Nanobody mutations against a cyanobacterial anti-sigma factor antagonist

A largely helical protein surface poses an awkward chemical problem: most of its backbone hydrogen bonds are already spoken for, so a binder meets an uneven spread of side chains. The site on this target, an anti-sigma factor antagonist from Cyanophyceae, mixes nonpolar residues with polar and charged ones, and a binder has to make up for the water it displaces from each.

Target sequence: MPPIATNSIVKVVRPSDSLNGNKINSFLKEVSEAISTETKAVLINLQDVIFMDSSGLGAIVSAFKTVCSVGVRFAICSINDQVKMLFELTGMDQVFDIFADQDEFVSKVLLS

Starting nanobody: EVQLVESGGGLVQAGGSLRLSCVASGIDLDDSIHAWYRQPPGNERDWVATIFDDVTFYADSVKGRFTVSRDNAKNTLYLQMNSLEPEDTATYYCWDLQSGIWGQGTLVTVSS

A model of the two together, with the target as the first chain:
């Protein structure tokens, strides 16, 4: 399945309410399939992710490495307080570009 | 009971090197995310580095000079610190995401 927002420049991947088990593999496949010669950015929209553990964070790190390895911008949006705390505790808040929501990403990244 | 014990700190001249160790008991290091933090005298704790499996991340201030690694057979996390600067003076702590446990810290003093 292609990302929810599938324009030629920005691809949005929005995983379901948990990121574990079988969903990790389908998430990573979706991320890799979002990358094309025209892709400038991949945005991971975590709006539906209620809770994230170490395996979910591992999936995000894997996506980050995949997207950045081909020179595409990687960004995250719509994290809840639990995910924010997990990122802060692991230093990932200093690594990832994090936006409040998809509208903020669009306004600051695509329209600037 | 989970314990993390740091060692290897000491006094070193600027430009020198130190290797810190963090020996874990009660957990396996290969199953979680681990980080190094440091607290300079009179300041707040700063993130230094994180290791997730074989993927590593570093704060900008230490990138290129510090390397985190792990020896699963010894259940030990390492921080190799090269080209040390006076600004690296701090108490260094290891931290484990799964347990939420911090070590007691090891003091590194870098003289000019």

All the structures here, and the outcomes judged from their interfaces, were computed rather than measured. Numbering runs sequentially along each chain and follows no antibody scheme. Every mutation was in the binder, and each mutant was made from and compared with the baseline, the best design up to that point.

At the start, the binder's CDR2 lay along the target helix carrying G58, V61 and F64, while CDR1 and CDR3 met around target S54 and T90. Binder Y37 and W47, in the framework, and T50, in CDR2, hydrogen-bonded to the target backbone between E88 and T90.

The first mutant, F52V, changed a CDR2 phenylalanine that rested against target G58. It was predicted to bind better and became the baseline. The valine contacted target V61, and binder W47 gained contact with target T90. A compact nonpolar side chain probably sat more easily against this helix than the ring did.

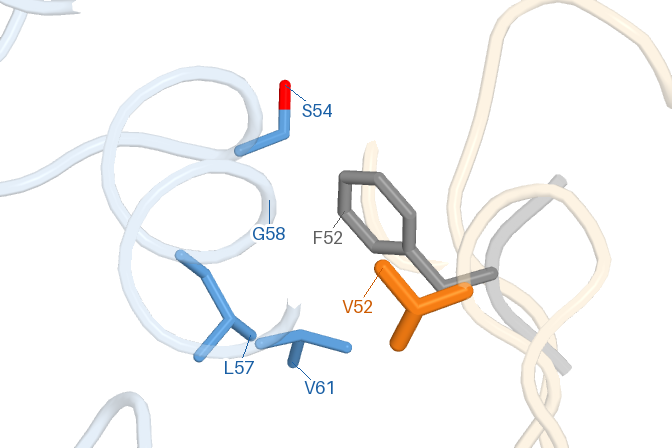
F52V beside target S54, L57, G58 and V61, with the old side chain in gray, the new one in orange and target residues in blue. Throughout, dashed lines are the polar contacts of just the one model drawn; only those that persist from model to model count as bonds in the text.

I33L/V55E/F57Y/L97Y involved all three CDRs. Binder I33 had touched target S54 and L57; V55, target V61; F57, target V61, F64, M92 and V95; and L97, target S54 and L86. Predicted binding was far weaker. Those contacts all persisted, while L33 added target T90 and E55 formed a salt bridge with target K65. The contacts do not explain the loss, though bringing polar groups against nonpolar surface may have been costly.

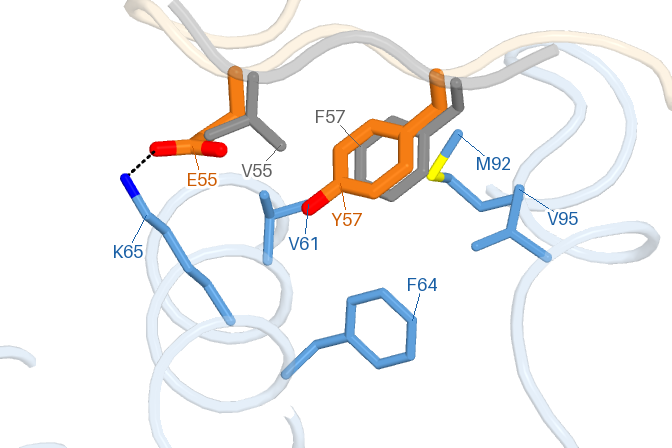
F57Y and V55E with target V61, F64, K65, M92 and V95.

In D30E/I33P/D54E/Q98N, only I33 of the replaced residues had been in steady contact, with target S54 and L57. This mutant was a better predicted binder, and all four mutations joined F52V in the baseline. P33 kept the isoleucine's partners, N98 hydrogen-bonded to target S54, and binder V52 reached target L57, while E30 and E54 made no lasting contact. The new hydrogen bond or a CDR1 stiffened by proline could account for the gain, but neither was tested alone.

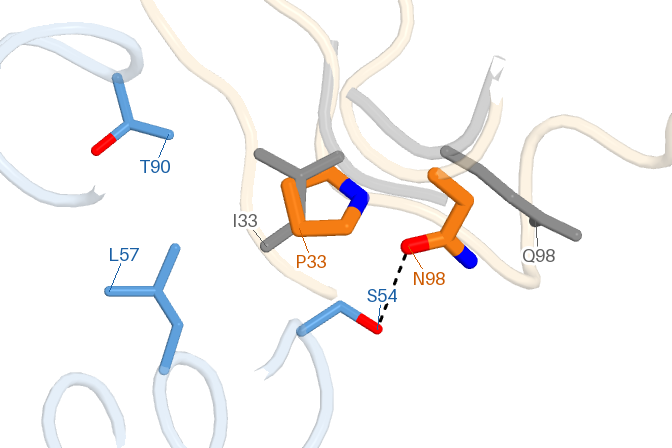
I33P and Q98N near target S54, L57 and T90.

V52S put a small hydroxyl side chain where valine had met target L57 and V61. The mutant was predicted to bind far worse. Serine only grazed target G58 and V61, which suggests that the lost nonpolar contact mattered. Binder Y37 regained a hydrogen bond to the backbone of target E88, seen in the starting design, but this did not compensate.

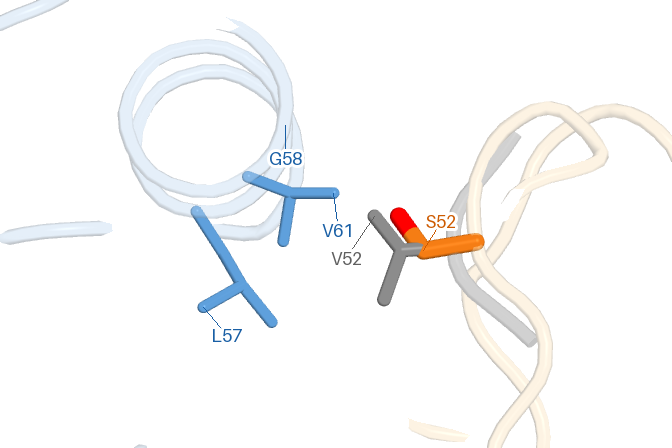
V52S with target L57, G58 and V61.

F57V removed the CDR2 ring that spanned target V61, F64, M92 and V95. Predicted binding was weaker. Valine held on to target M92 and V95 only, and was probably too short to cover the whole hydrophobic patch. Elsewhere, binder V55 picked up target K65 and binder P33 lost target L57.

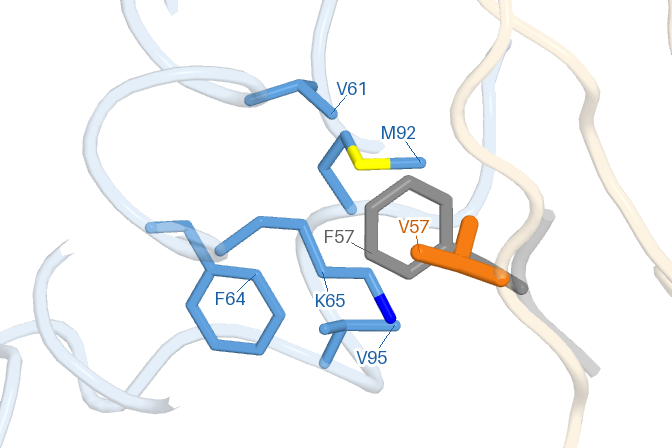
F57V among target V61, F64, K65, M92 and V95.

D28T/V52F/V55F/T56G placed two more rings in CDR2. Binder V52 had touched target L57 and V61, and V55 target V61, whereas D28 and T56 had no steady partner. The result was a poorer predicted binder. F52 spread over target L57, V61, T90 and M92, and F55 moved to target K65. However, binder P33, T50 and W95 lost target L57, M92 and T90, respectively. The added bulk may have displaced its neighbors, although the glycine could also have loosened the loop.

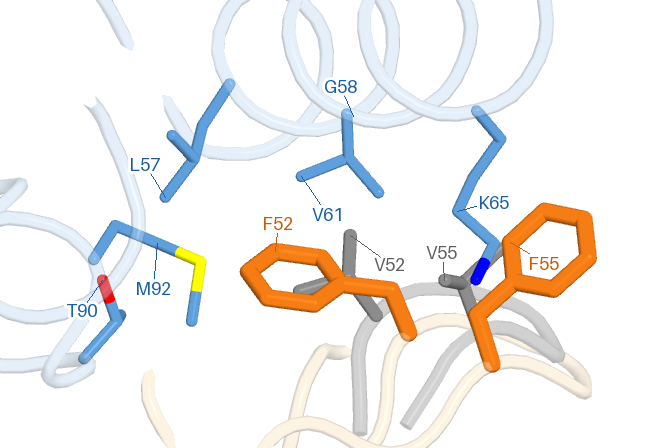
V52F and V55F with target L57, G58, V61, K65, T90 and M92.

F57H offered a smaller, polar ring to the phenylalanine's partners, target V61, F64, M92 and V95. Predicted binding was much weaker. Histidine lost target V61 but kept the rest, and binder Y37 bonded to the target E88 backbone. Since histidine retained more of the patch than valine had and still fared worse, burying its ring nitrogens was probably a cost in itself.

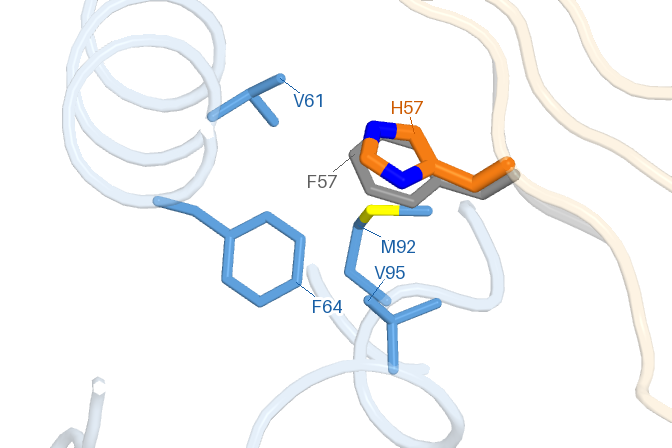
F57H against target V61, F64, M92 and V95.

P33R introduced a long, charged side chain at the CDR1 proline that touched target S54 and L57. It was a far poorer predicted binder. Arginine stayed against target S54 and hydrogen-bonded to its backbone, but both it and binder V52 were out of contact with target L57. The hydrogen bond apparently could not pay for uncovering that leucine and accommodating a charge.

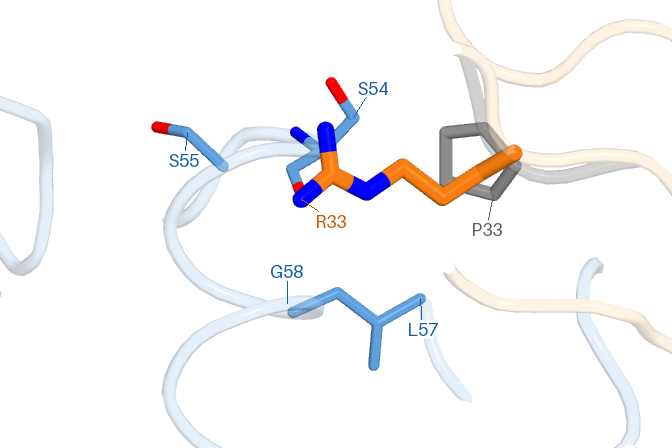
P33R with target S54, S55, L57 and G58.

W95F shrank the CDR3 tryptophan lying against target L89 and T90. Predicted binding was about the same, and the baseline kept tryptophan. Phenylalanine contacted only target L89, which binder L97 now reached too. Binder Y37 gained the bond to the target E88 backbone, and binder V52 lost target L57. These small shifts may have offset one another.

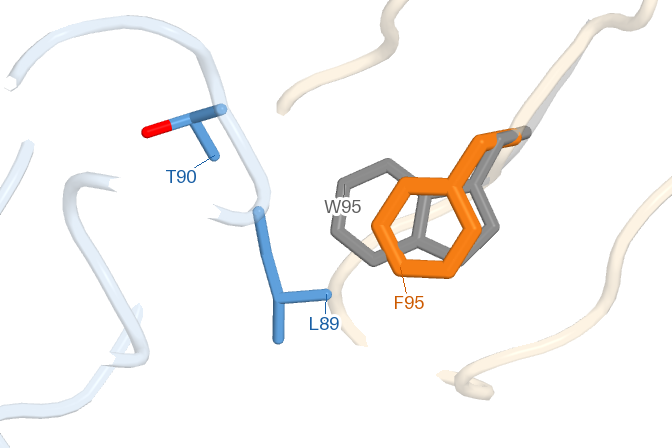
W95F beside target L89 and T90.

V52E brought a carboxylate to the spot where valine contacted target L57 and V61. This mutant was predicted to bind much worse. Glutamate left both partners and lay against target G58. As with serine, the likely cause was lost hydrophobic contact, here compounded by a charge that formed no salt bridge.

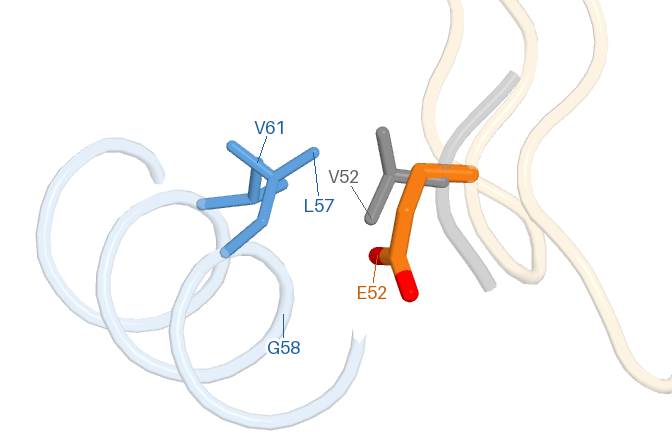
V52E near target L57, G58 and V61.

T50N altered a threonine with a double role: it hydrogen-bonded to the backbone of target T90 and nestled against target T90 and M92. Predicted binding became far weaker. Asparagine preserved the hydrogen bond but not the packing, while binder P33 lost target L57 and binder W47 no longer pressed against target T90. Threonine's branched shape and methyl group therefore seem to have mattered alongside its hydroxyl.

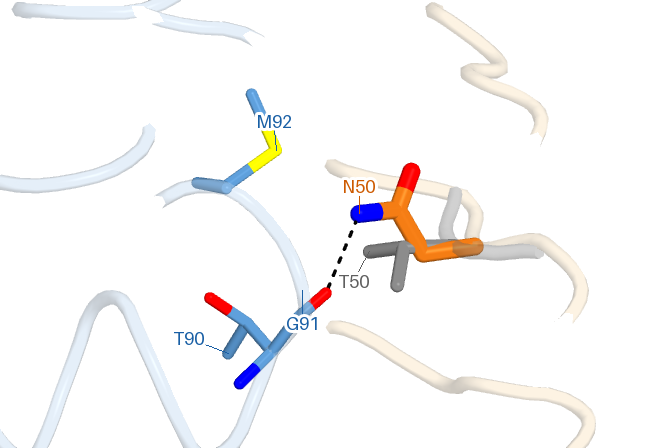
T50N with target T90, G91 and M92.

W95Y substituted a phenol for the indole that covered target L89 and T90. The mutant was predicted to bind about as well as the baseline and was not carried forward. Tyrosine kept only target L89, and the surrounding contacts shifted just as they had with W95F. An aromatic ring against that leucine appeared to be enough.

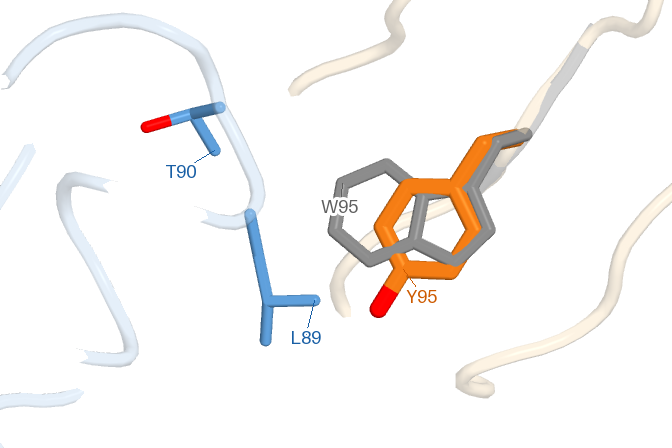
W95Y next to target L89 and T90.

V55I added a carbon to the CDR2 valine that touched target V61. Predicted binding was essentially unchanged, so valine stayed. Isoleucine reached target K65 as well as V61, while binder V52 lost target L57. The position probably had room for a little more hydrocarbon but little to gain from it.

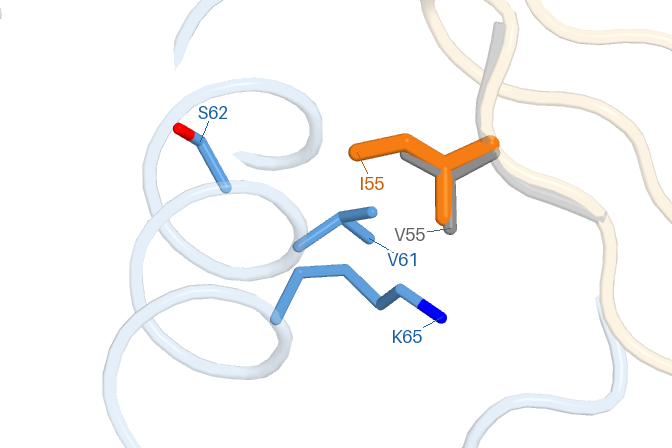
V55I with target V61, S62 and K65.

P33Y/V55L/F57Y/N98G replaced four interface residues. Binder P33 had contacted target S54 and L57, V55 target V61, and F57 the patch from target V61 to V95, while N98 had hydrogen-bonded to target S54. The combination was a much poorer predicted binder. It could not be placed reliably on the target, so there were no trustworthy contacts with which to explain the loss.

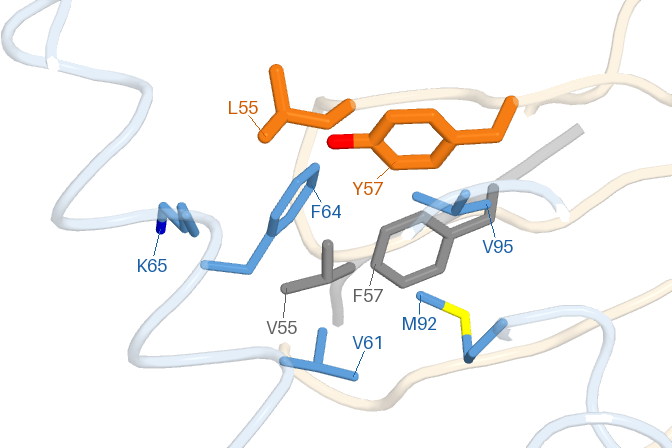
F57Y and V55L with target V61, F64, K65, M92 and V95.

P33G/V52I/V55A/F57Y changed the proline beside target S54 and L57, along with the CDR2 residues that together covered target L57, V61, F64, M92 and V95. It was predicted to bind far worse. G33 scarcely reached target S54, and A55 only brushed target V61 and K65. I52 added target M92 as binder T50 lost it, Y57 kept the phenylalanine's partners, and binder Y37 bonded to the target E88 backbone. Trimming positions 33 and 55 plausibly left gaps, but the other mutations may share the blame.

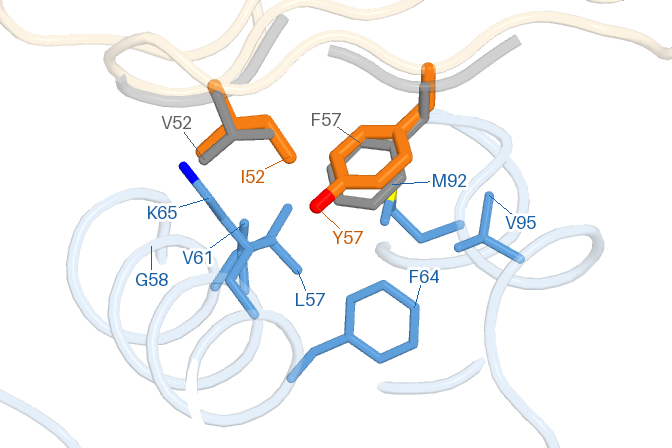
F57Y and V52I among target L57, G58, V61, F64, K65, M92 and V95.

In D28T/P33F/N98A/G100D, the proline had touched target S54 and L57 and the asparagine had bonded to target S54, while D28 and G100 made no steady contact. Predicted binding was far weaker. F33 contacted target L57, G58, V61 and T90, and none of the other new residues engaged the target. Binder T50 lost its packing against target T90, and binder V52 lost target L57. Crowding by the ring and the missing hydrogen bond may both have contributed.

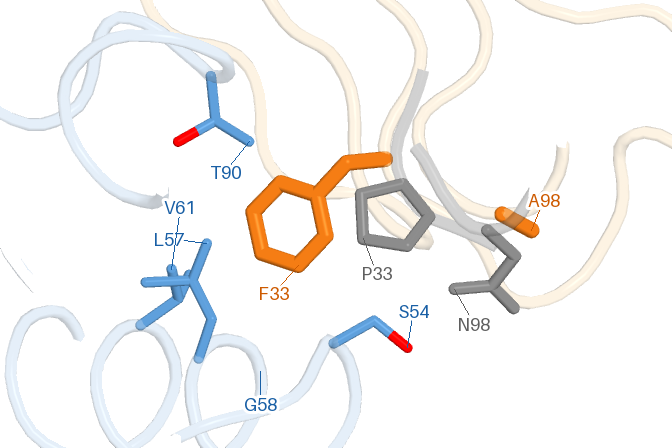
P33F and N98A with target S54, L57, G58, V61 and T90.

P33F alone made the same exchange at the proline next to target S54 and L57. It was predicted to bind worse, though less severely than the combination. The ring found the same partners, binder W47 and T50 both lost packing against target T90, and binder V52 lost target L57. Gains between binder Y37 and target E88, and binder V55 and target K65, did not compensate. The ring probably intruded on its neighbors, and the accompanying mutations evidently added to the earlier loss.

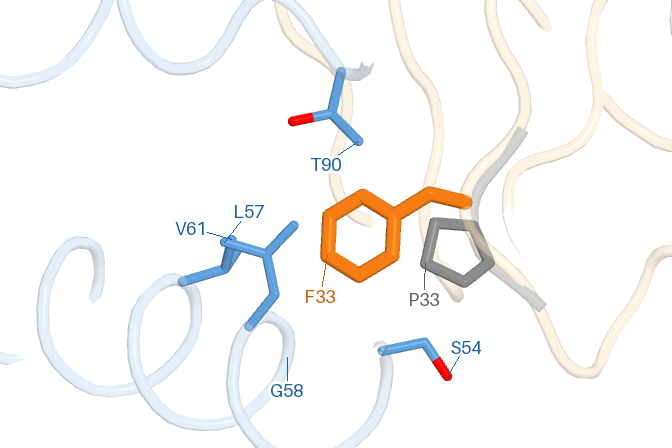
P33F near target S54, L57, G58, V61 and T90.

L97T shortened the CDR3 leucine that bridged target S54, L86 and T90. This was a poorer predicted binder. Threonine made only glancing contact with those residues, although binder Y37 again bonded to the target E88 backbone. Leucine's longer nonpolar reach was probably needed to fill this space.

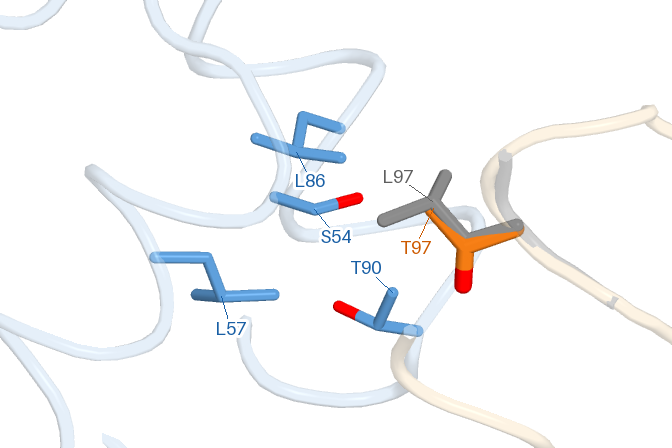
L97T with target S54, L57, L86 and T90.

P33M put a flexible nonpolar chain in place of the proline against target S54 and L57. Predicted binding was much weaker. Methionine kept both partners and binder Y37 bonded to the target E88 backbone, but binder T50 lost packing against target T90 and binder V52 lost target L57. Together with arginine and phenylalanine, this suggests that proline's compactness or rigidity counted for more than hydrophobicity alone.

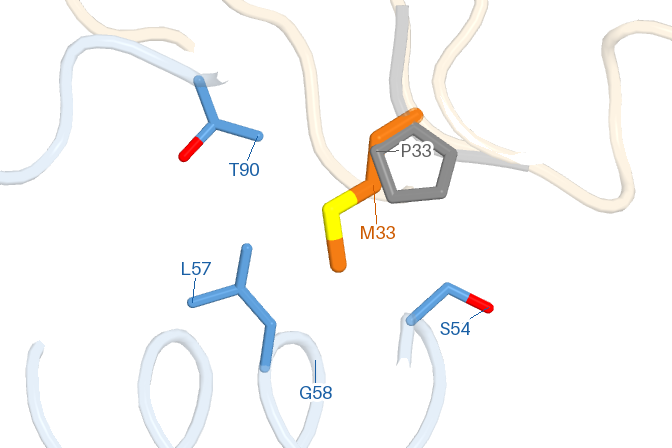
P33M beside target S54, L57, G58 and T90.

The best design overall was D30E/I33P/F52V/D54E/Q98N. It was predicted to bind far better than the starting nanobody, and its interface was modelled with confidence.

Final nanobody: EVQLVESGGGLVQAGGSLRLSCVASGIDLEDSPHAWYRQPPGNERDWVATIVDEVTFYADSVKGRFTVSRDNAKNTLYLQMNSLEPEDTATYYCWDLNSGIWGQGTLVTVSS

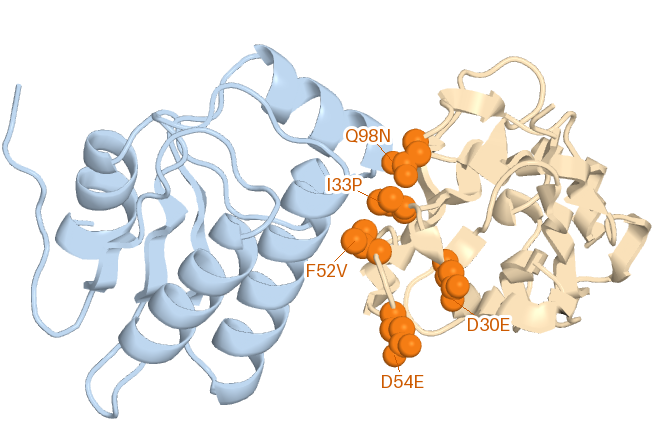
The whole final complex, with the target in pale blue, the binder in pale orange and side chains that differ from the start as orange spheres.

Against this target, the predictions favored closely fitted nonpolar side chains around a set of hydrogen bonds. In the binder, that meant phenylalanine at 57 across target V61, F64, M92 and V95; a compact valine at 52 against target L57 and V61; proline at 33 beside target S54 and L57; and leucine at 97 reaching target L86. Binder Y37, W47 and T50 held the backbone of target L89 and T90, with threonine supplying packing that asparagine could not. Binder N98 bonded to target S54, though its own contribution was never isolated. Binder position 95 accepted tryptophan, phenylalanine or tyrosine, and 55 accepted valine or isoleucine.

The predictions disfavored polar or charged replacements at binder position 52, smaller or more polar ones at 57 and 97, and long or bulky ones at 33. Tyrosine at 57 appeared only in combinations with far weaker predicted binding, so it remains suspect but unproven. An extra hydrogen bond, salt bridge or ring contact was no guarantee of improvement, and the favored design kept the packing around target L57, V61, T90 and M92 intact.